User: The site on this target, an AAA family ATPase from Maritimibacter, features a helical phenylalanine that a 70-residue minibinder meets with a strand, a loop and a helix.

The target sequence is MHDPPMLIFLNGFPGTGKLTIGQALVDQIGGRLIDVHTQMNLAFALTEFKSPAFYDTVRAVWKIADERIAELPADVPLIMTDALREGSDWSAETWERIERLAETRGPLYVVHVHCDPDENARRIGSAGRDAMRKSRKRALALQYHEEGRILIGGNANNVLELDTTALTAAECAEAVADWIATR

The starting binder is MLSDDDEVLDEVNIFGKIYQLIYVPSSPNGIELRNKSSGKIYDSKDDLKEFLDLNGDQYPSFFEEVLKRL

The two are predicted to dock like this:
Amino acid sequence: MHDPPMLIFLNGFPGTGKLTIGQALVDQIGGRLIDVHTQMNLAFALTEFKSPAFYDTVRAVWKIADERIAELPADVPLIMTDALREGSDWSAETWERIERLAETRGPLYVVHVHCDPDENARRIGSAGRDAMRKSRKRALALQYHEEGRILIGGNANNVLELDTTALTAAECAEAVADWIATR
Amino acid sequence: MLSDDDEVLDEVNIFGKIYQLIYVPSSPNGIELRNKSSGKIYDSKDDLKEFLDLNGDQYPSFFEEVLKRL
Repeated sequence: MHDPPMLIFLNGFPGTGKLTIGQALVDQIGGRLIDVHTQMNLAFALTEFKSPAFYDTVRAVWKIADERIAELPADVPLIMTDALREGSDWSAETWERIERLAETRGPLYVVHVHCDPDENARRIGSAGRDAMRKSRKRALALQYHEEGRILIGGNANNVLELDTTALTAAECAEAVADWIATR
Repeated sequence: MLSDDDEVLDEVNIFGKIYQLIYVPSSPNGIELRNKSSGKIYDSKDDLKEFLDLNGDQYPSFFEEVLKRL
């Protein structure tokens, strides 16, 4: 008679709409949304990026958050966002935290949120433009996508590859909810 | 410190800390980030990718510039 817990993890690079999709999910299925920035901004405000203090601050925020998460009713979905890539030590540590949360708030549903690289690159403004610079910038952006585009979590039990390029946030959220219903 | 050949392409204010995106033609990636107050330099692809991944959605115009050059 009790709905199982759900941990929905929206993993995607910037510009893919993961926060907006998370908001649409809460609108459609309820729950609590914990965006990556909710957890990172104190560290950015108070410490040097990548310093030991930066990471210690984030870990302290995680401890507070995880204690409060454990107090949520089991039938409240938990929706989290991040940009966790293979080859990053911090991404790997963050993923271990997600796996620990899933031990009590699972099943874990991983959504790899993608948007067409050309669509992301189309947002390049006109400021500072130069044909040579634009060609070089595009090559660097494509290299970034190719080398670091592997999102962590592809071996999880429940993984959805979601292409957001032609979908609204509401349509993306509906696709996620429908997919979860089939699991 | 910036050399005469370096160019500040953009700046972003993150909770009162100013980060500069700098064109550095002599560097391996051609760009770097600098915390203007501390002088700390972030010039590896991993540092730039992590900074973008963690800040890109909150500061979209600055990190669109980083993405263009990364």

How do they fit together?

Reply: That residue, the target's Phe44, touches binder Ile14, Phe15, Leu54 and Asn55. The binder's first helix runs across the site, while its strands meet the target loop carrying Glu48 and Phe49. All structures and binding outcomes here are computed, with none measured. Each design is compared with the parent, the best one so far.

User: What happens with E7V and D57P?

Reply: Predicted binding is much weaker. Binder position 7 has no steady target contact either way. Asp57, in the first helix, loses a salt bridge to target Lys18 and a hydrogen bond to the backbone of target Gly15. Proline also disrupts helices, so it is the likelier cause.

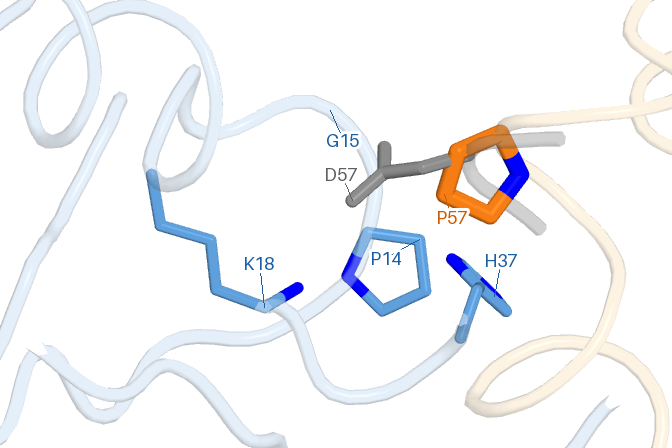
D57P near target Pro14, Gly15 and Lys18, with the old side chain gray, the new one orange and target residues blue. These views use one predicted model apiece and draw its polar contacts as dashes; a bond that most other predictions lack is treated as absent in the text.

User: And K49I, in the same helix?

Reply: This is a better predicted binder and becomes the parent. Lys49 lay against target Tyr144, whereas isoleucine only grazes target Arg85, Glu147 and Arg149. Those faint contacts explain little, though removing a positive charge near the arginines may help.

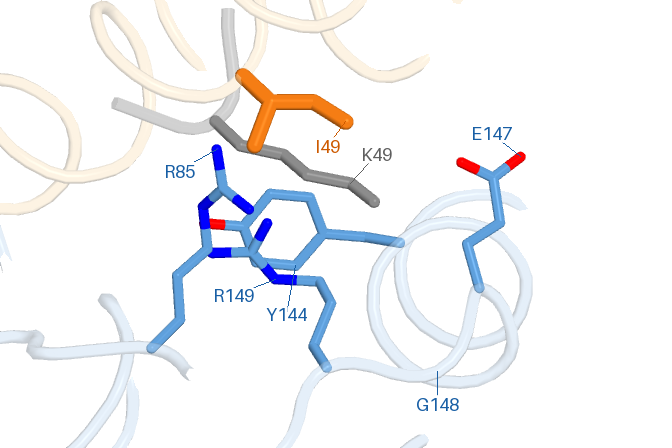
K49I near target Arg85, Tyr144, Glu147 and Arg149.

User: What about Y42W with D53E?

Reply: Predicted binding is weaker. On the binder's fourth strand, tryptophan loses Tyr42's hydrogen bonds to target Glu48 and the Phe49 backbone. In the first helix, Glu53 keeps the salt bridges to target Arg85 and Arg149 but drops Asp53's hydrogen bond to Tyr144. Either loss could matter.

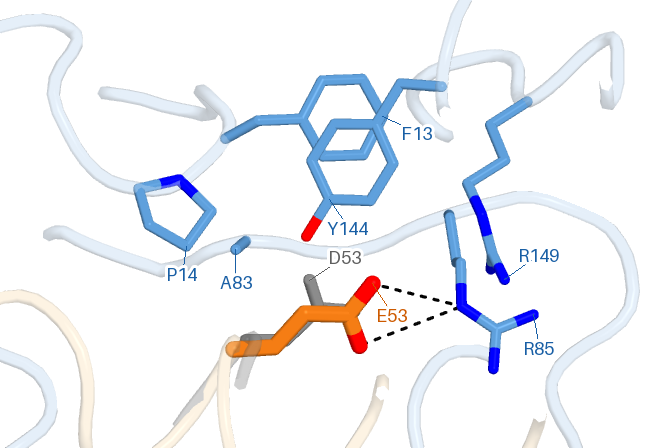
D53E near target Arg85, Tyr144 and Arg149.

User: How does L54E fare?

Reply: It is a far poorer predicted binder. Leu54 sits in a hydrophobic pocket formed by target Met40, Phe44 and Phe49. Glutamate touches the same residues, but burying a charge there, close to the target's acidic Asp82, is probably costly.

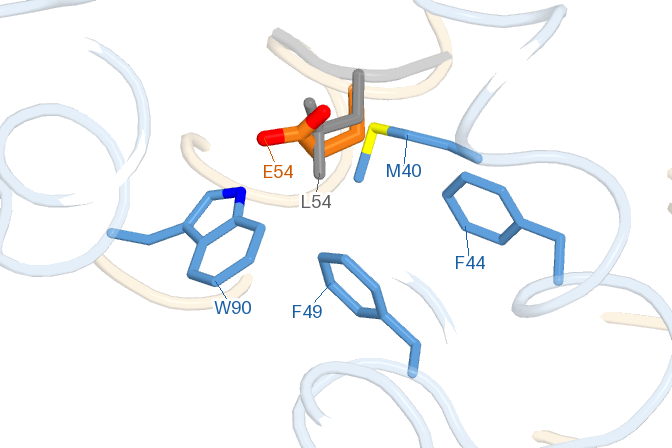
L54E among target Met40, Phe44, Phe49 and Trp90.

User: And Y42W alone?

Reply: Predicted binding is about the same, so the parent stays. Tyrosine's hydrogen bonds disappear again, but tryptophan rests against target Glu48 and Phe49, perhaps compensating. This points to D53E as the problem in the earlier pair.

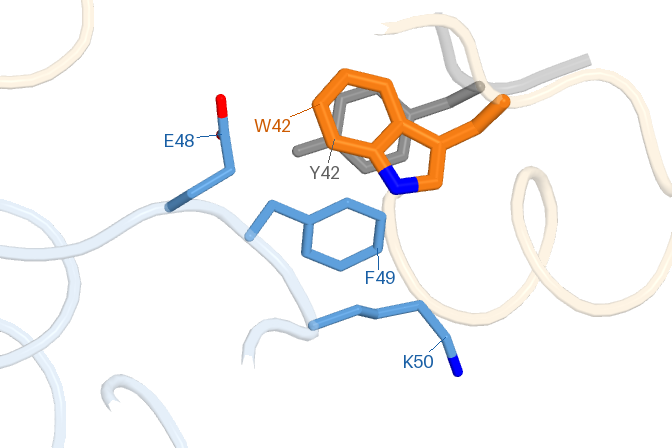
Y42W beside target Glu48, Phe49 and Lys50.

User: What do D46E and L54F do?

Reply: They leave predicted binding essentially unchanged and are not kept. In the first helix, Glu46 forms a salt bridge with target Arg85, which aspartate only brushed, and Phe54 reaches beyond leucine's contacts to target Trp90. Binder Glu50, however, loses its hydrogen bond to target Tyr55, so gains and losses may cancel.

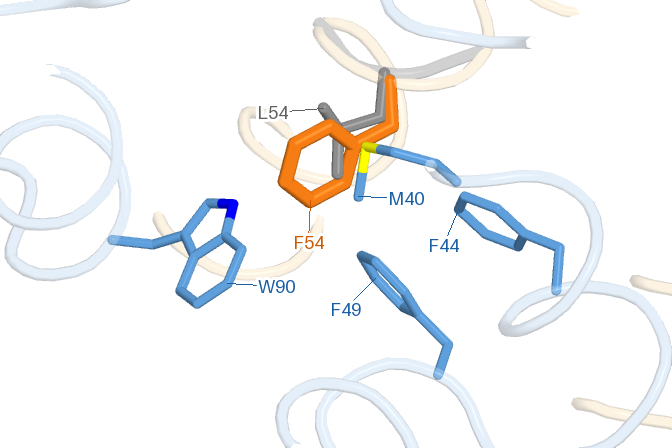
L54F among target Met40, Phe44, Phe49 and Trp90.

User: How about Y42M with K68W?

Reply: The pair makes predicted binding much weaker. Met42 still touches target Phe49 but loses tyrosine's ring and hydrogen bonds. In the second helix, Trp68 removes a like charge near target Arg136 and lies against Arg133, Arg136 and Leu140. That looks harmless, so losing the aromatic ring may be responsible, though the changes are not separated.

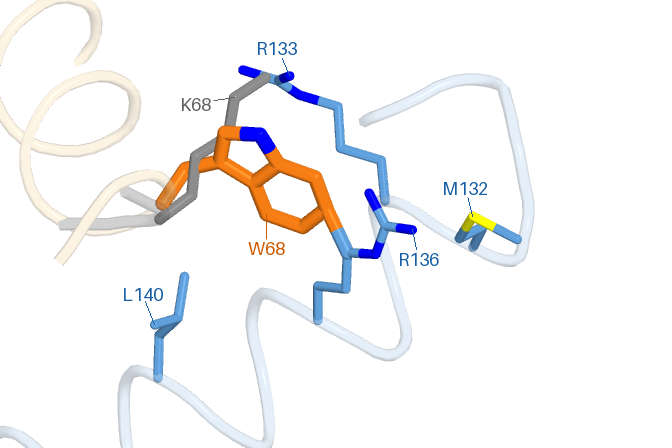
K68W near target Arg133, Arg136 and Leu140.

User: What comes of I14V and L67R?

Reply: A poorer predicted binder results. Val14, on the first strand, still meets target Phe44. In the second helix, Leu67 lay against target Leu140 and Tyr144, while arginine leaves that patch and the binder settles into a different position. A charge probably suits this hydrophobic surface badly.

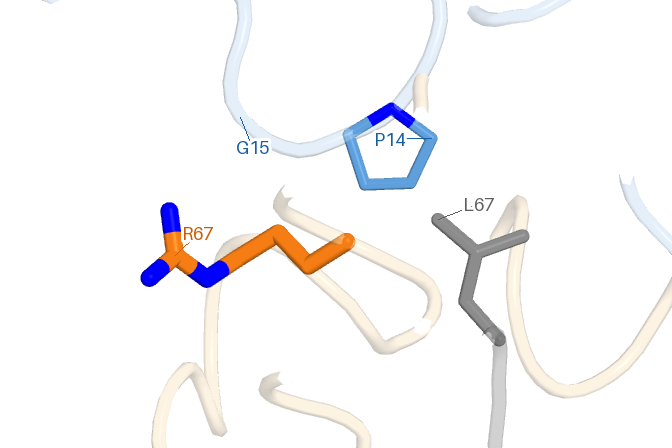
L67R near target Pro14 and Gly15, with the old binder overlaid on the new pose.

User: And E50G with L67V?

Reply: Predicted binding is weaker. Glycine gives up Glu50's salt bridge to target Lys50 and hydrogen bond to target Tyr55, and may loosen the binder's first helix. The shorter Val67 keeps target Leu140 but misses Tyr144. Both could contribute.

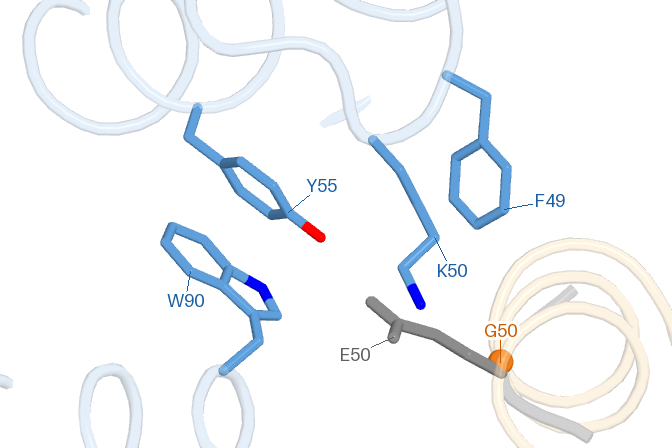
E50G near target Phe49, Lys50 and Tyr55.

User: What does E50Y do?

Reply: It gives a much poorer predicted binder. Tyrosine touches target Phe49, Lys50, Tyr55 and Trp90, and hydrogen-bonds to the last, but loses glutamate's bonds to Lys50 and Tyr55. As with glycine, the missing negative charge may matter, and the ring's bulk could add a penalty.

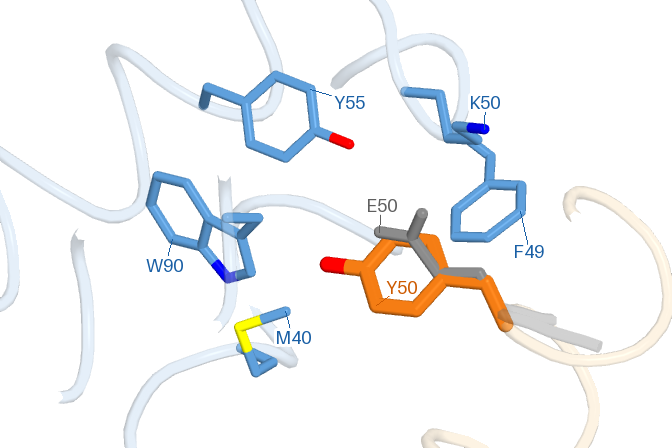
E50Y among target Phe49, Lys50, Tyr55 and Trp90.

User: What about I14V with Q58R?

Reply: Predicted binding holds about level, and the parent stays. Val14 keeps touching target Phe44. Arg58, in the first helix, retains glutamine's contact with target His37 and hydrogen-bonds to Asn41. Valine thus seems tolerable, which casts more suspicion on L67R earlier.

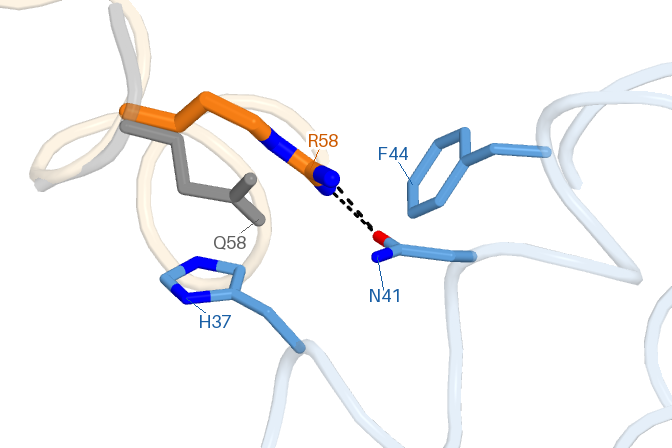
Q58R beside target His37, Asn41 and Phe44.

User: And N55D?

Reply: Predicted binding is weaker. Both side chains lie against target Phe44 from the first helix. Their shapes are similar, so a negative charge beside the aromatic ring is a plausible cause.

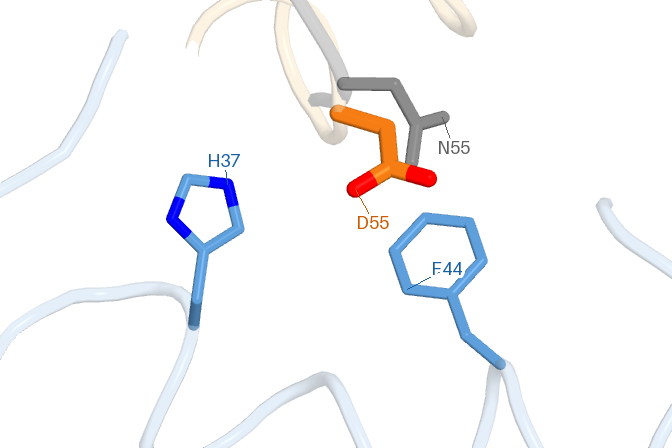
N55D beside target His37 and Phe44.

User: How do I14M and L67F fare?

Reply: They make a poorer predicted binder. Met14 still meets target Phe44, while Phe67 keeps target Tyr144 but trades Leu140 for Pro14. The binder repositions, and its Phe63 loses target Pro14. Crowding by the new ring is possible, but neither change is isolated.

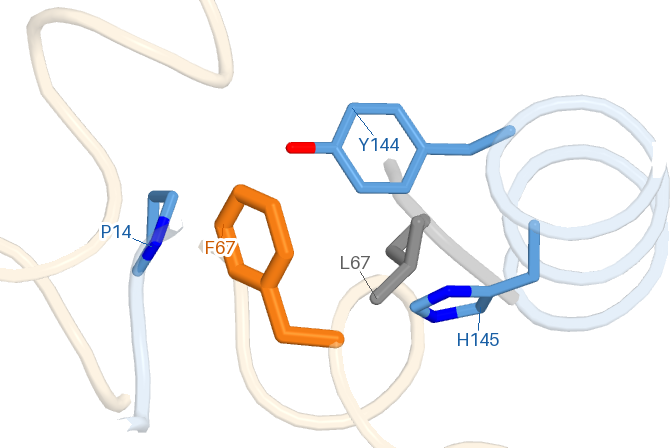
L67F near target Pro14 and Tyr144, with the old binder overlaid on the new pose.

User: What about F63L?

Reply: Predicted binding is weaker. From the second helix, Phe63 spans target Pro14, Ile124 and Tyr144, whereas leucine reaches only Ile124. The larger ring appears to be needed to fill this space.

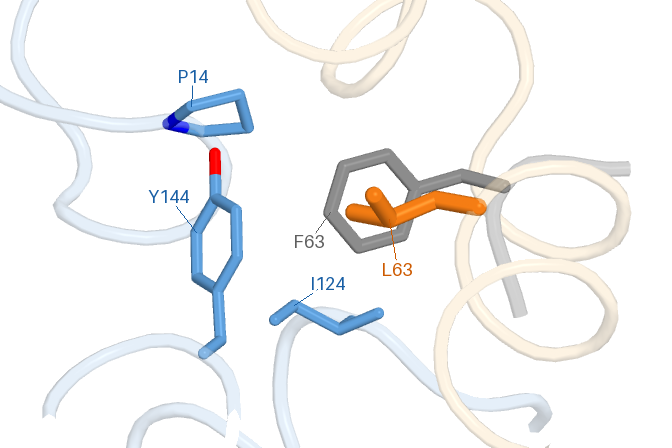
F63L near target Pro14, Ile124 and Tyr144.

User: And I14L with K45M?

Reply: This design is a poorer predicted binder. Leu14 maintains contact with target Phe44. In the first helix, Met45 swaps lysine's salt bridge to target Glu147 for contacts with Leu140 and Gln143, and the binder sits differently. The lost bridge may be the cause, although Leu14 could share responsibility.

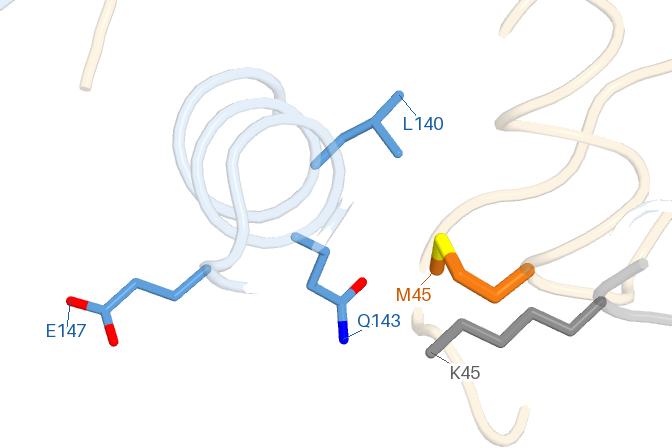
K45M near target Leu140, Gln143 and Glu147.

User: What happens with D46E and L54M?

Reply: Predicted binding is stronger, and this becomes the parent. Glu46 has no steady target contact. Met54 keeps leucine's pocket contacts and also reaches the target's Phe54 and Trp90. Since D46E with L54F brought no gain, methionine probably makes the difference, its flexible chain fitting the pocket better.

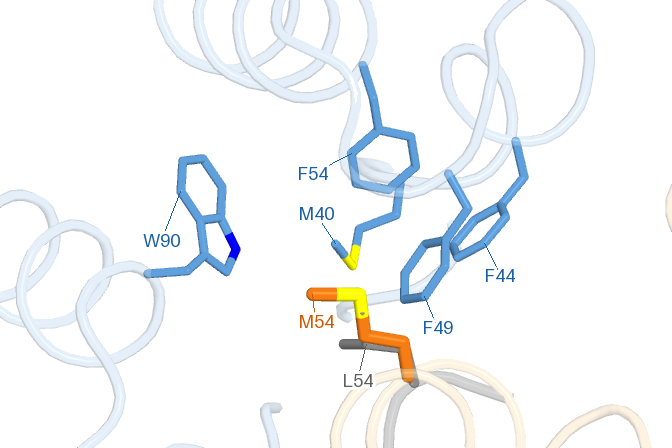
L54M among target Met40, Phe44, Phe49, Phe54 and Trp90.

User: And M54F with Q58I?

Reply: Predicted binding is much weaker. Binder Phe54 touches the same residues as methionine, while Ile58 stays against target His37 but loses glutamine's hydrogen bond to Asn41. Phenylalanine likely forfeits methionine's advantage, but it was tolerated earlier alongside Gln58, so isoleucine probably does further harm.

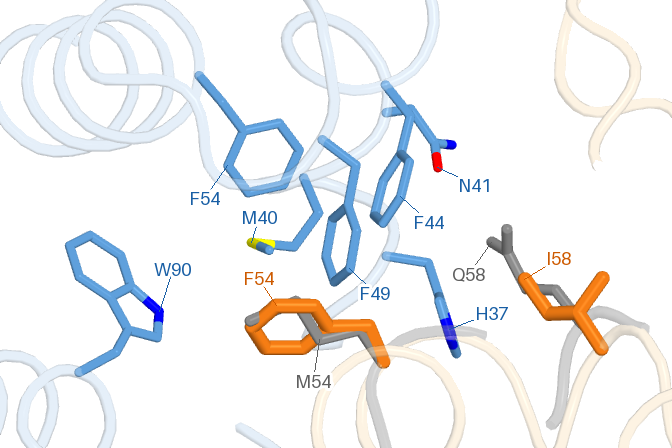
M54F and Q58I near target His37, Met40, Asn41, Phe44 and Trp90.

User: Which design is best overall, and what does this target want?

Reply: The best carries D46E, K49I and L54M. It is a far better predicted binder than the starting design, with a confidently modelled interface.

Its sequence is MLSDDDEVLDEVNIFGKIYQLIYVPSSPNGIELRNKSSGKIYDSKEDLIEFLDMNGDQYPSFFEEVLKRL

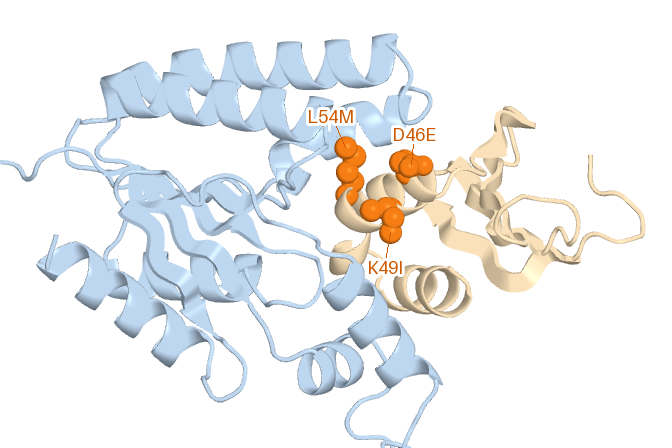
The final complex, with the target pale blue, the binder pale orange and side chains that differ from the start as orange spheres.

The predictions favor a flexible hydrophobic side chain at binder position 54, with methionine the best tried in the pocket lined by target Met40, Phe44, Phe49 and Trp90. They also favor neutral Asn55 against target Phe44, and Phe63 and Leu67 around target Tyr144. Isoleucine does better than lysine at binder position 49.

Around these, the predictions favor matched charges: binder Glu50 with target Lys50, binder Asp53 with target Arg85 and Arg149, and, on the evidence of paired changes, binder Asp57 with target Lys18 and binder Lys45 with target Glu147. Binder position 42 seems to want an aromatic ring, and position 58 a polar side chain able to reach target Asn41.

They disfavor charges against hydrophobic surfaces, proline or glycine in the first helix, and trading a salt bridge for bulk, even when the larger side chain touches more of the target.